A helical surface that mixes hydrocarbon side chains with charged and polar ones poses a problem of balance: a binder must cover the nonpolar patches without stripping water from polar groups that it cannot pair. The target here, a COX assembly mitochondrial protein from Eurotiomycetes, presents such a surface to a 94-residue minibinder.

Target sequence: MASTSAAASTTAPSSSPSTPTPQPQSSRKYNLHNPLPLSAAQEAEVKQLYYKRVRAHCAPEIKAFAECAVNRTVTATWVCRAQRLAMNSCMVAHAKPEEEDRAREEWFATHEERRRAREEELARVEKRREEVIRMMREDEARRKKRSS

Starting binder sequence: DNYVEYELIDEGDKKILREYAIINGRPFYATAEYDKKSGEALITITFKLKGKIETVTLQMKLPSFDGQTMAGVIYAIMASMAKVIEKKEEEENN

The two are predicted to dock like this:
Amino acid sequence: MASTSAAASTTAPSSSPSTPTPQPQSSRKYNLHNPLPLSAAQEAEVKQLYYKRVRAHCAPEIKAFAECAVNRTVTATWVCRAQRLAMNSCMVAHAKPEEEDRAREEWFATHEERRRAREEELARVEKRREEVIRMMREDEARRKKRSS
Amino acid sequence: DNYVEYELIDEGDKKILREYAIINGRPFYATAEYDKKSGEALITITFKLKGKIETVTLQMKLPSFDGQTMAGVIYAIMASMAKVIEKKEEEENN
Repeated sequence: MASTSAAASTTAPSSSPSTPTPQPQSSRKYNLHNPLPLSAAQEAEVKQLYYKRVRAHCAPEIKAFAECAVNRTVTATWVCRAQRLAMNSCMVAHAKPEEEDRAREEWFATHEERRRAREEELARVEKRREEVIRMMREDEARRKKRSS
Repeated sequence: DNYVEYELIDEGDKKILREYAIINGRPFYATAEYDKKSGEALITITFKLKGKIETVTLQMKLPSFDGQTMAGVIYAIMASMAKVIEKKEEEENN
């Protein structure tokens, strides 16, 4: 029985050198047709657009499955097989690098608009999240009171 | 009105997603377990219909599992379910 209790080496290779503070952005004279590499946060934004695009392509298939499954909750695996396979095939067909490339193009075309919209959306989501937590607590209290 | 929160766990040969949502006042819970070797995802969605807790299980085969993409797809399924549930409960009241 071979059991190693010592942790594996946690020393990460230096794969992301700490770059010096970037030059102020203000004075580039170079062409602007070749944009700079995206930051990690910007790549996450591209990913969100990509996910949204994939979902939009498959919205009819997703709807068809959901409608079938609610009507047949116990037998959904078998009865809704065609709808499930159609949804699965749609996702495989559109969850591809080509769709991510299109999302990247969309990101560049709408960057400033989306940045503002995201900030507004995050504020709304946080407000909603707090409300839902409160609703769940109130619903639980009602259930406990009813079961006295 | 709508709320979603999810947790992604990347654990050995598996990826696990847990998702909670309130959609049009209706709570939903979902889990997905993706086997990295087989490409199989097992997804369960739990919801309330006419006062009873119901669970739907589905299996998908995916070449890869992006948890954020999957969370969005599961949310879309739950949102469509919420519309169907609302319609069914209205029909019962009429």

All complexes are modelled, and all binding outcomes are predicted from them rather than measured. Substitutions are always in the binder, and each mutant is made from and compared with the working design, the best sequence up to that point.

## Mutant 1: positions 70 and 80

Binder helix 1 receives lysine in place of both Met70 and Ser80. Met70 grazes target Met91, and Ser80 lies just within reach of target Lys63 and Ala66. The mutant's predicted grip on the target is far looser than before. No reliable pose emerges. Charge beside a methionine and repulsion from target Lys63 are both plausible causes, but neither is isolated.

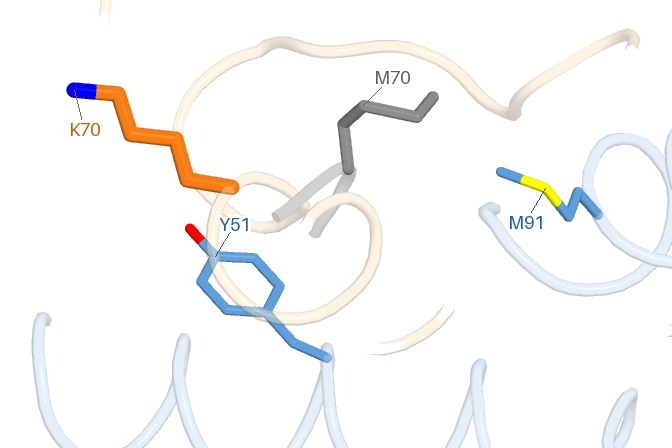
Lysine in place of Met70, overlaid on the working design's pose, with the old side chain gray, the new one orange, and target Tyr51 and Met91 blue. These views use one predicted model apiece and draw its polar contacts as dashes; some don't hold up in repeat predictions, and the text doesn't count them.

## Mutant 2: position 56

This mutant has tyrosine in place of Val56, a strand 5 residue resting against target Ala69 and Thr73. Modelling suggests much poorer binding. The binder cannot be placed with confidence, possibly because a phenol ring is too large for the space that valine occupies.

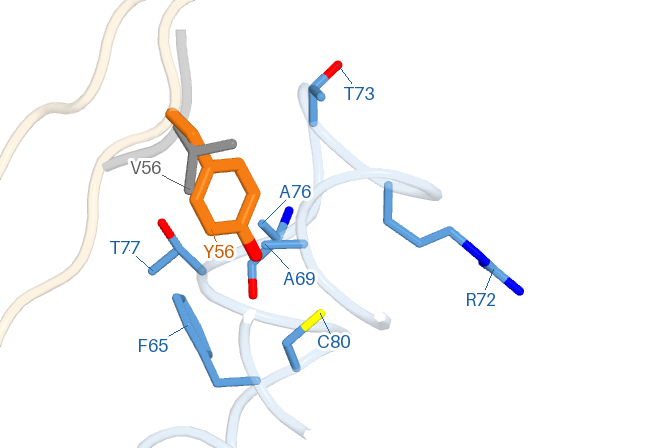
Tyrosine in place of Val56, overlaid on the working design's pose near target Phe65, Ala69, Thr73 and Ala76.

## Mutant 3: positions 2 and 76

Aspartate in place of Asn2 accompanies asparagine in place of Ala76. Asn2, in a loop, has no lasting target contact, whereas Ala76 in helix 1 meets target Ile62. The predicted interaction suffers, and the pose is uncertain. An unpaired amide beside the isoleucine could be responsible, although the loop substitution cannot be excluded.

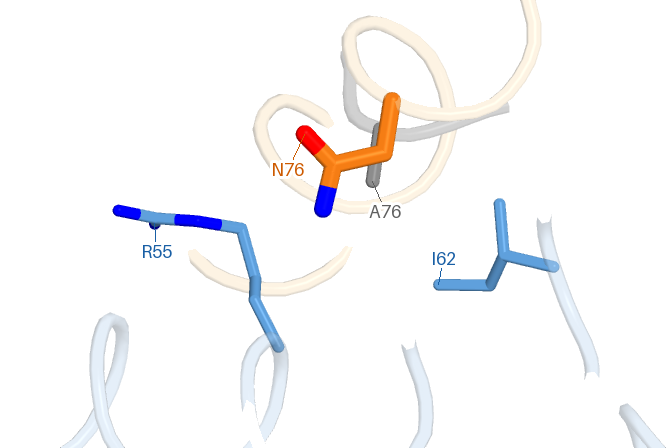
Asparagine in place of Ala76, with target Arg55 and Ile62.

## Mutant 4: positions 58 and 73

The substitutions are tryptophan in place of Leu58, which contacts target Phe65 from strand 5, and glutamate in place of Val73, which contacts target Met91 from helix 1. The modelled grip is about as tight as before, and neither is kept. Both new residues retain those partners, and the tryptophan also reaches target Arg84. The pose shifts, however, losing contacts with target Arg129 and Val132 and a backbone hydrogen bond between binder Lys61 and target Asn88. Gains and losses may cancel.

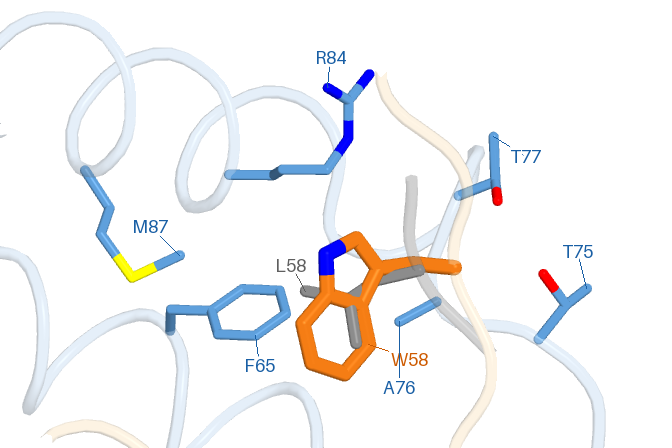
Tryptophan in place of Leu58, with target Phe65, Arg84 and Met87.

## Mutant 5: positions 56 and 58

Tyrosine in place of Val56 is combined with lysine in place of Leu58, altering the strand face that covers target Ala69, Thr73 and Phe65. The calculation suggests far poorer binding and yields no dependable pose. Since the tyrosine alone carries a large penalty, the lysine's effect is unresolved.

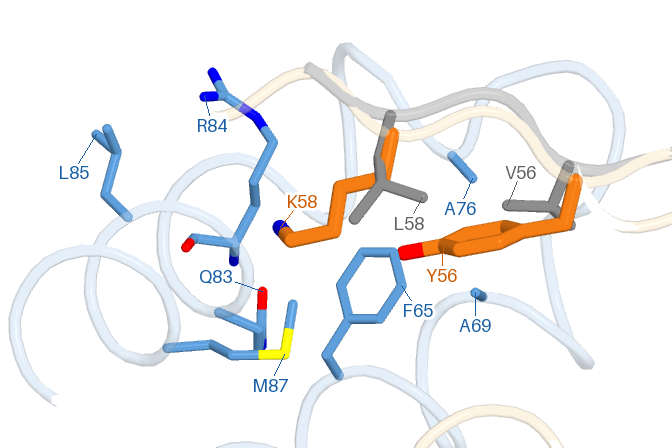
Tyrosine in place of Val56 and lysine in place of Leu58, overlaid on the working design's pose near target Phe65, Ala69, Arg84 and Met87.

## Mutant 6: position 81

Helix 1 carries glutamate in place of Met81, which lies against target Ala66 and Val70. The computed interaction suffers. The binder's position is uncertain, but a carboxylate would probably pay to shed water against two side chains that offer it no hydrogen bond.

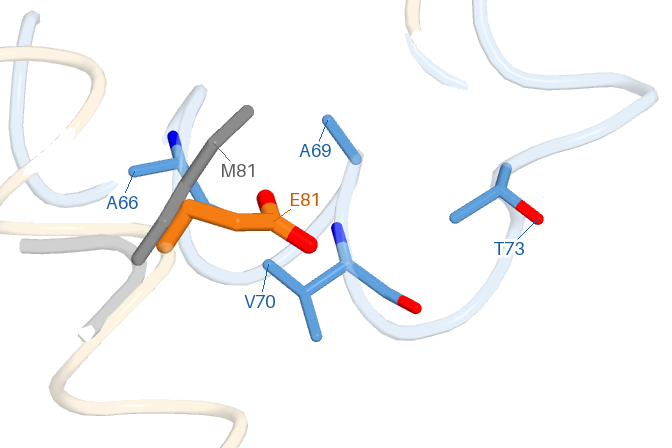
Glutamate in place of Met81, overlaid on the working design's pose near target Ala66 and Val70.

## Mutant 7: position 60

Strand 5 carries isoleucine in place of Met60, which touches target Met87, Asn88 and Met91. The expected grip is far looser, with no well-defined complex. Both residues are hydrophobic and similar in size, so shape is the likelier cause: isoleucine branches next to the backbone and has less reach.

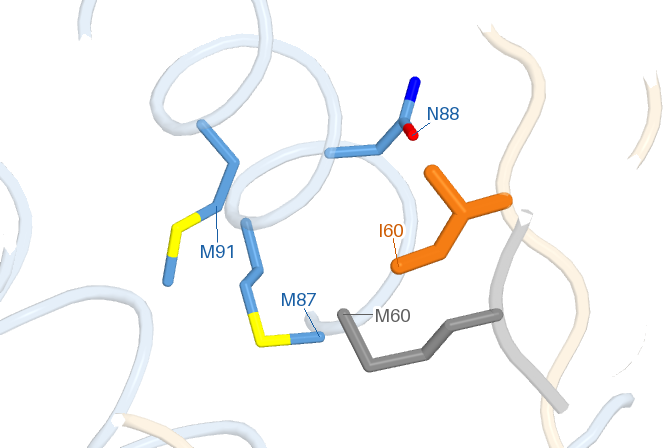
Isoleucine in place of Met60, with target Met87, Asn88 and Met91.

## Mutant 8: positions 56 and 80

This mutant pairs serine in place of Val56 with phenylalanine in place of Ser80. The valine contacts target Ala69 and Thr73, while Ser80 only brushes target Lys63 and Ala66. Modelling suggests poorer binding and leaves the pose unsettled. Lost nonpolar surface on the strand, added bulk on the helix, or both may be responsible.

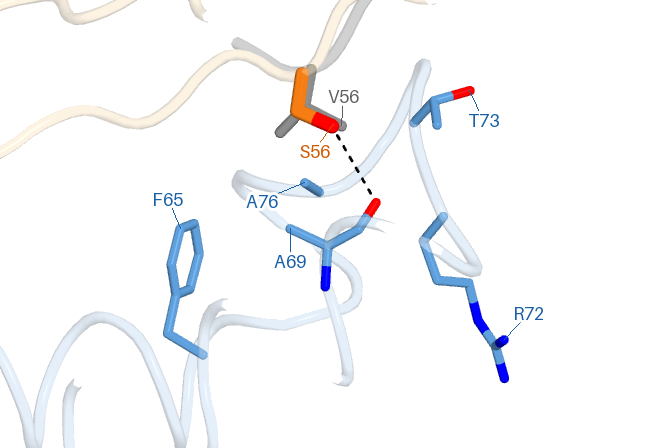
Serine in place of Val56, with target Phe65, Ala69 and Thr73.

## Mutant 9: positions 63 and 76

Arginine in place of Pro63, a loop residue in marginal contact with target Val92, comes with glutamate in place of Ala76, which abuts target Ile62. The predicted interaction suffers greatly, and no trustworthy pose results. The loop may need proline's rigidity, or the long glutamate may fit poorly; the two effects cannot be separated.

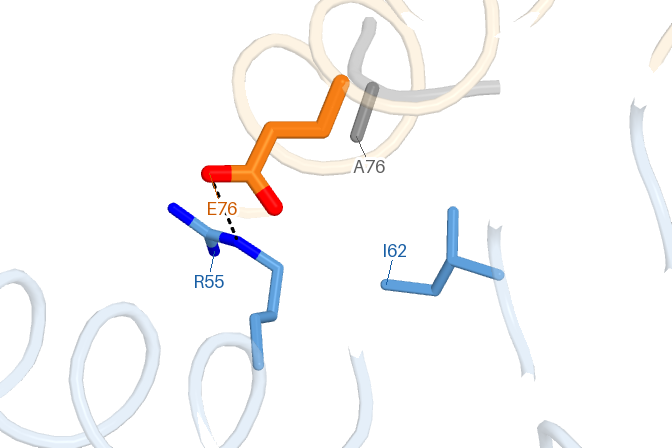
Glutamate in place of Ala76, with target Arg55 and Ile62.

## Mutant 10: positions 59 and 80

The substitutions are proline in place of Gln59 and glutamate in place of Ser80. Gln59, on strand 5, makes a backbone hydrogen bond with target Arg84, and Ser80 skims target Lys63 and Ala66. The predicted grip is far tighter, and this mutant becomes the working design.

Pro59 keeps the hydrogen bond and nestles against target Thr77 and Arg84, while Glu80 lies against target Lys63. The pose shifts, bringing binder Val56, Leu58 and Pro63 onto target Phe65, Met87 and Val92, respectively, and releasing contacts with target Arg129 and Val132. A more closely seated strand and an acid near the lysine may both contribute.

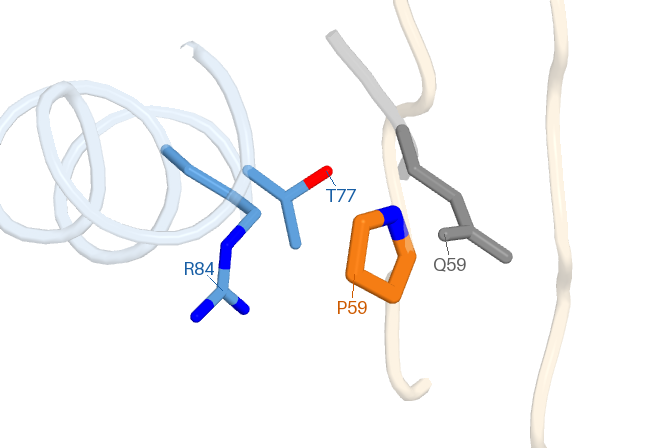
Proline in place of Gln59, with target Thr77 and Arg84.

## Mutant 11: position 80

Aspartate in place of Glu80 shortens the side chain lying against target Lys63. The calculation suggests essentially unchanged binding, and glutamate stays. Asp80 preserves the contact, so either acid appears to serve. Elsewhere, binder Gln68 and Thr69 leave target Tyr51 for target Lys47 and Tyr50, and binder Asp66 forms a salt bridge with that lysine.

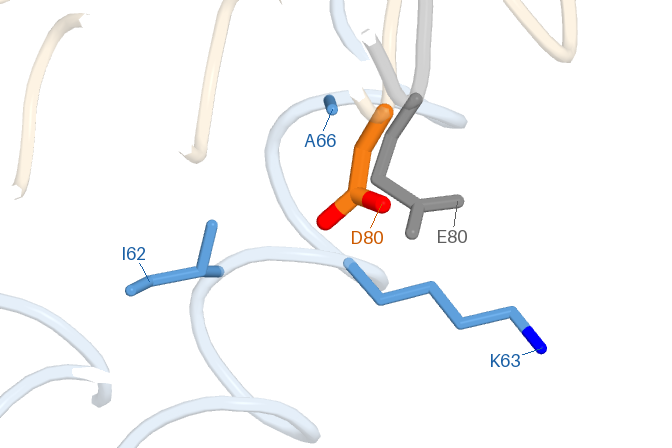
Aspartate in place of Glu80, with target Ile62, Lys63 and Ala66.

## Mutant 12: positions 56 and 58

Strand 5 receives isoleucine in place of both Val56 and Leu58. Val56 now touches target Phe65, Ala69, Thr73 and Ala76, and Leu58 touches target Phe65, Arg84 and Met87. The modelled interaction suffers. Ile56 loses target Phe65 and Ile58 loses target Met87, although binder Asp66 gains target Tyr51. This patch apparently selects for shape as well as hydrophobicity.

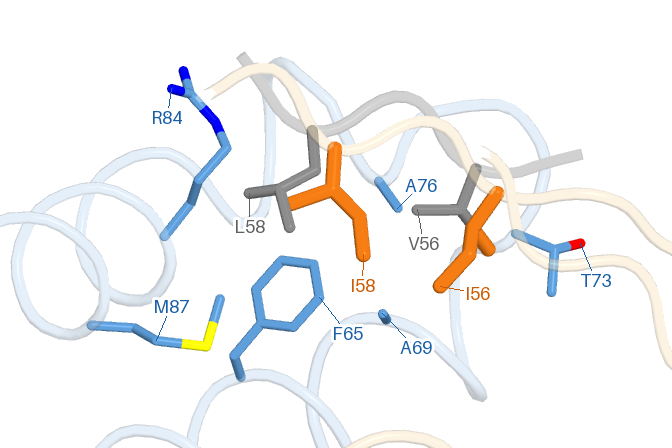
Isoleucine in place of Val56 and Leu58, with target Phe65, Ala69, Thr73, Arg84 and Met87.

## Mutant 13: positions 59 and 68

Glutamine returns in place of Pro59, which rests on target Thr77 and Arg84, alongside aspartate in place of Gln68, a helix 1 residue that touches and hydrogen-bonds to target Tyr51. The computed grip is looser. Asp68 retains both interactions, whereas Gln59 keeps only the backbone hydrogen bond, and binder Val56 and Leu58 lose target Phe65 and Met87, respectively. This points to proline helping to seat the strand, although the aspartate may share the cost.

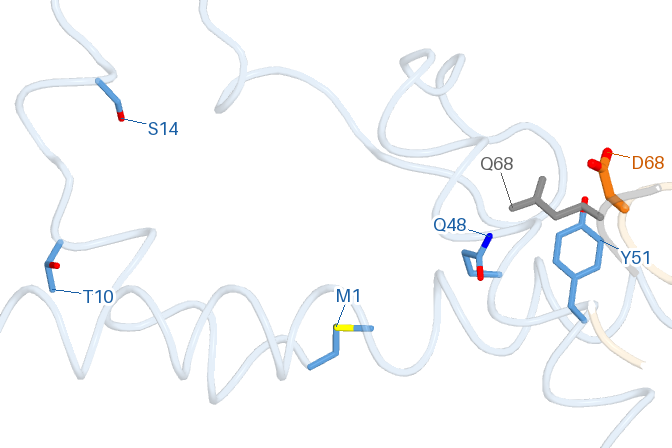
Aspartate in place of Gln68, with target Gln48 and Tyr51.

## Mutant 14: positions 57 and 76

Leucine in place of Thr57, whose strand backbone hydrogen-bonds to target Thr77, is paired with aspartate in place of Ala76, which adjoins target Ile62. Modelling suggests better binding, and both substitutions enter the working design.

Leu57 makes only glancing contact with target Thr77. Asp76 stays against target Ile62 and adds a salt bridge to target Arg55, which also gains a hydrogen bond to the backbone of binder Gly72. The ion pair is a plausible, though not isolated, source of the gain. Asparagine lacks the charge and glutamate is longer, which may explain their different outcomes, but each came with another substitution in an earlier design.

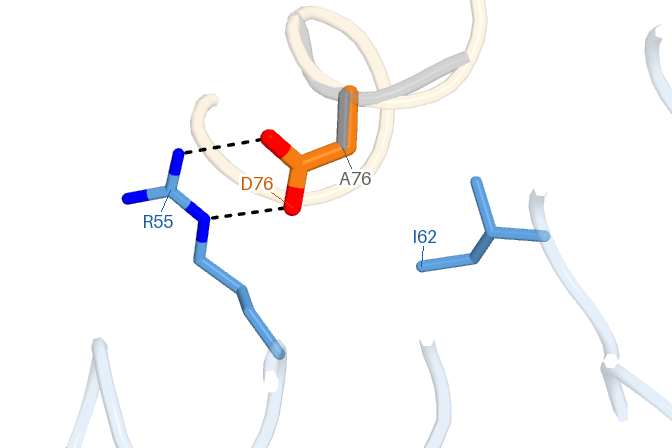
Aspartate in place of Ala76, with target Arg55 and Ile62.

## Mutant 15: positions 59 and 80

This mutant has histidine in place of Pro59, which meets target Thr77 and Arg84, and glutamine in place of Glu80, which meets target Lys63. The predicted interaction suffers severely. His59 retains the backbone hydrogen bond without proline's packing, Gln80 touches the lysine without an opposing charge, and binder Met70 loses target Met91. Either substitution, or both, could account for the decline.

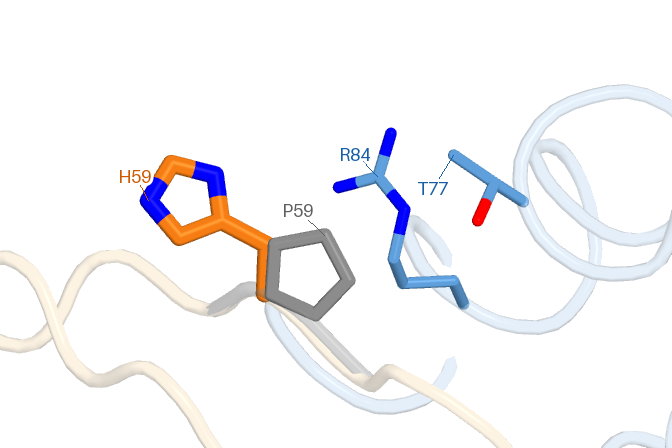
Histidine in place of Pro59, with target Thr77 and Arg84.

## Mutant 16: position 69

Helix 1 carries leucine in place of Thr69, which in the working design contacts target Val54. The expected grip is tighter, and the substitution is carried forward. Leu69 spans target Tyr51 and Val54, probably because a larger, wholly nonpolar side chain covers the ring and methyl groups more effectively.

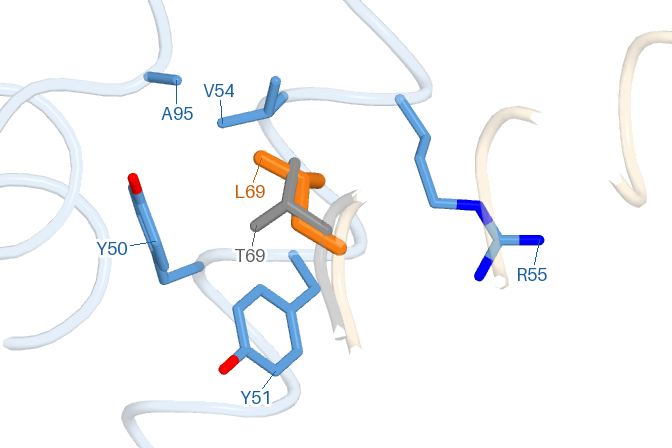
Leucine in place of Thr69, with target Tyr50, Tyr51, Val54 and Arg55.

## Mutant 17: positions 54 and 60

Strand 5 receives valine in place of Glu54, which touches and hydrogen-bonds to target Thr73, and phenylalanine in place of Met60, now resting on target Asn88. The calculation suggests about the same binding, so neither is adopted. Val54 keeps the contact but loses the hydrogen bond, while Phe60 reaches target Met87, Asn88 and Met91. Binder Leu49 takes over from binder Phe47 against target Val70. Added packing may offset the lost bond.

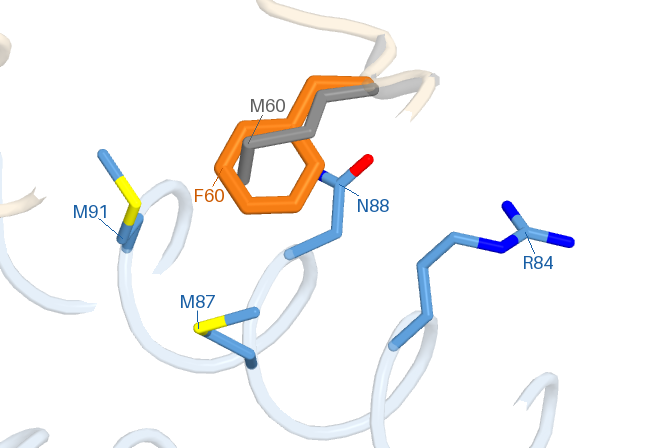
Phenylalanine in place of Met60, with target Arg84, Met87, Asn88 and Met91.

## The best design and the target's preferences

Mutant 16 is the best design overall and is predicted to bind far better than the starting sequence, from which it differs by Leu57, Pro59, Leu69, Asp76 and Glu80.

Final binder sequence: DNYVEYELIDEGDKKILREYAIINGRPFYATAEYDKKSGEALITITFKLKGKIETVLLPMKLPSFDGQLMAGVIYDIMAEMAKVIEKKEEEENN

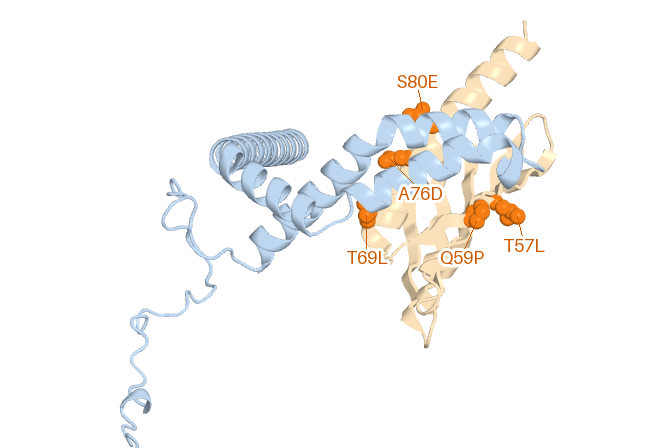
The whole final complex, with the target pale blue, the binder pale orange, and side chains that differ from the start shown as orange spheres.

Binder strand 5 and helix 1 carry most of this confidently modelled interface. On the strand, the predictions favor closely fitted nonpolar residues: Val56 and Leu58 around target Phe65, and Pro59 against target Thr77 and Arg84, with backbone hydrogen bonds to target Arg84 and Asn88. Methionine suits position 60. Aromatic rings at 58 and 60 appear tolerable, though each is seen only in a double mutant.

On the helix, the predictions favor Leu69 against target Tyr51 and Val54, and Met81 against target Ala66 and Val70, while binder Val73 and Ile77 cover target Ile62. They also favor acids facing the target's basic residues: aspartate at 76 for Arg55, and glutamate or aspartate at 80 for Lys63. The case for these acids over other side chains, like that for Pro59, rests on paired substitutions.

The predictions most clearly disfavor tyrosine at binder position 56, isoleucine at 60 and glutamate at 81. Double mutants also argue against lysines at 70 and 80, isoleucines at 56 and 58, and removal of Pro59.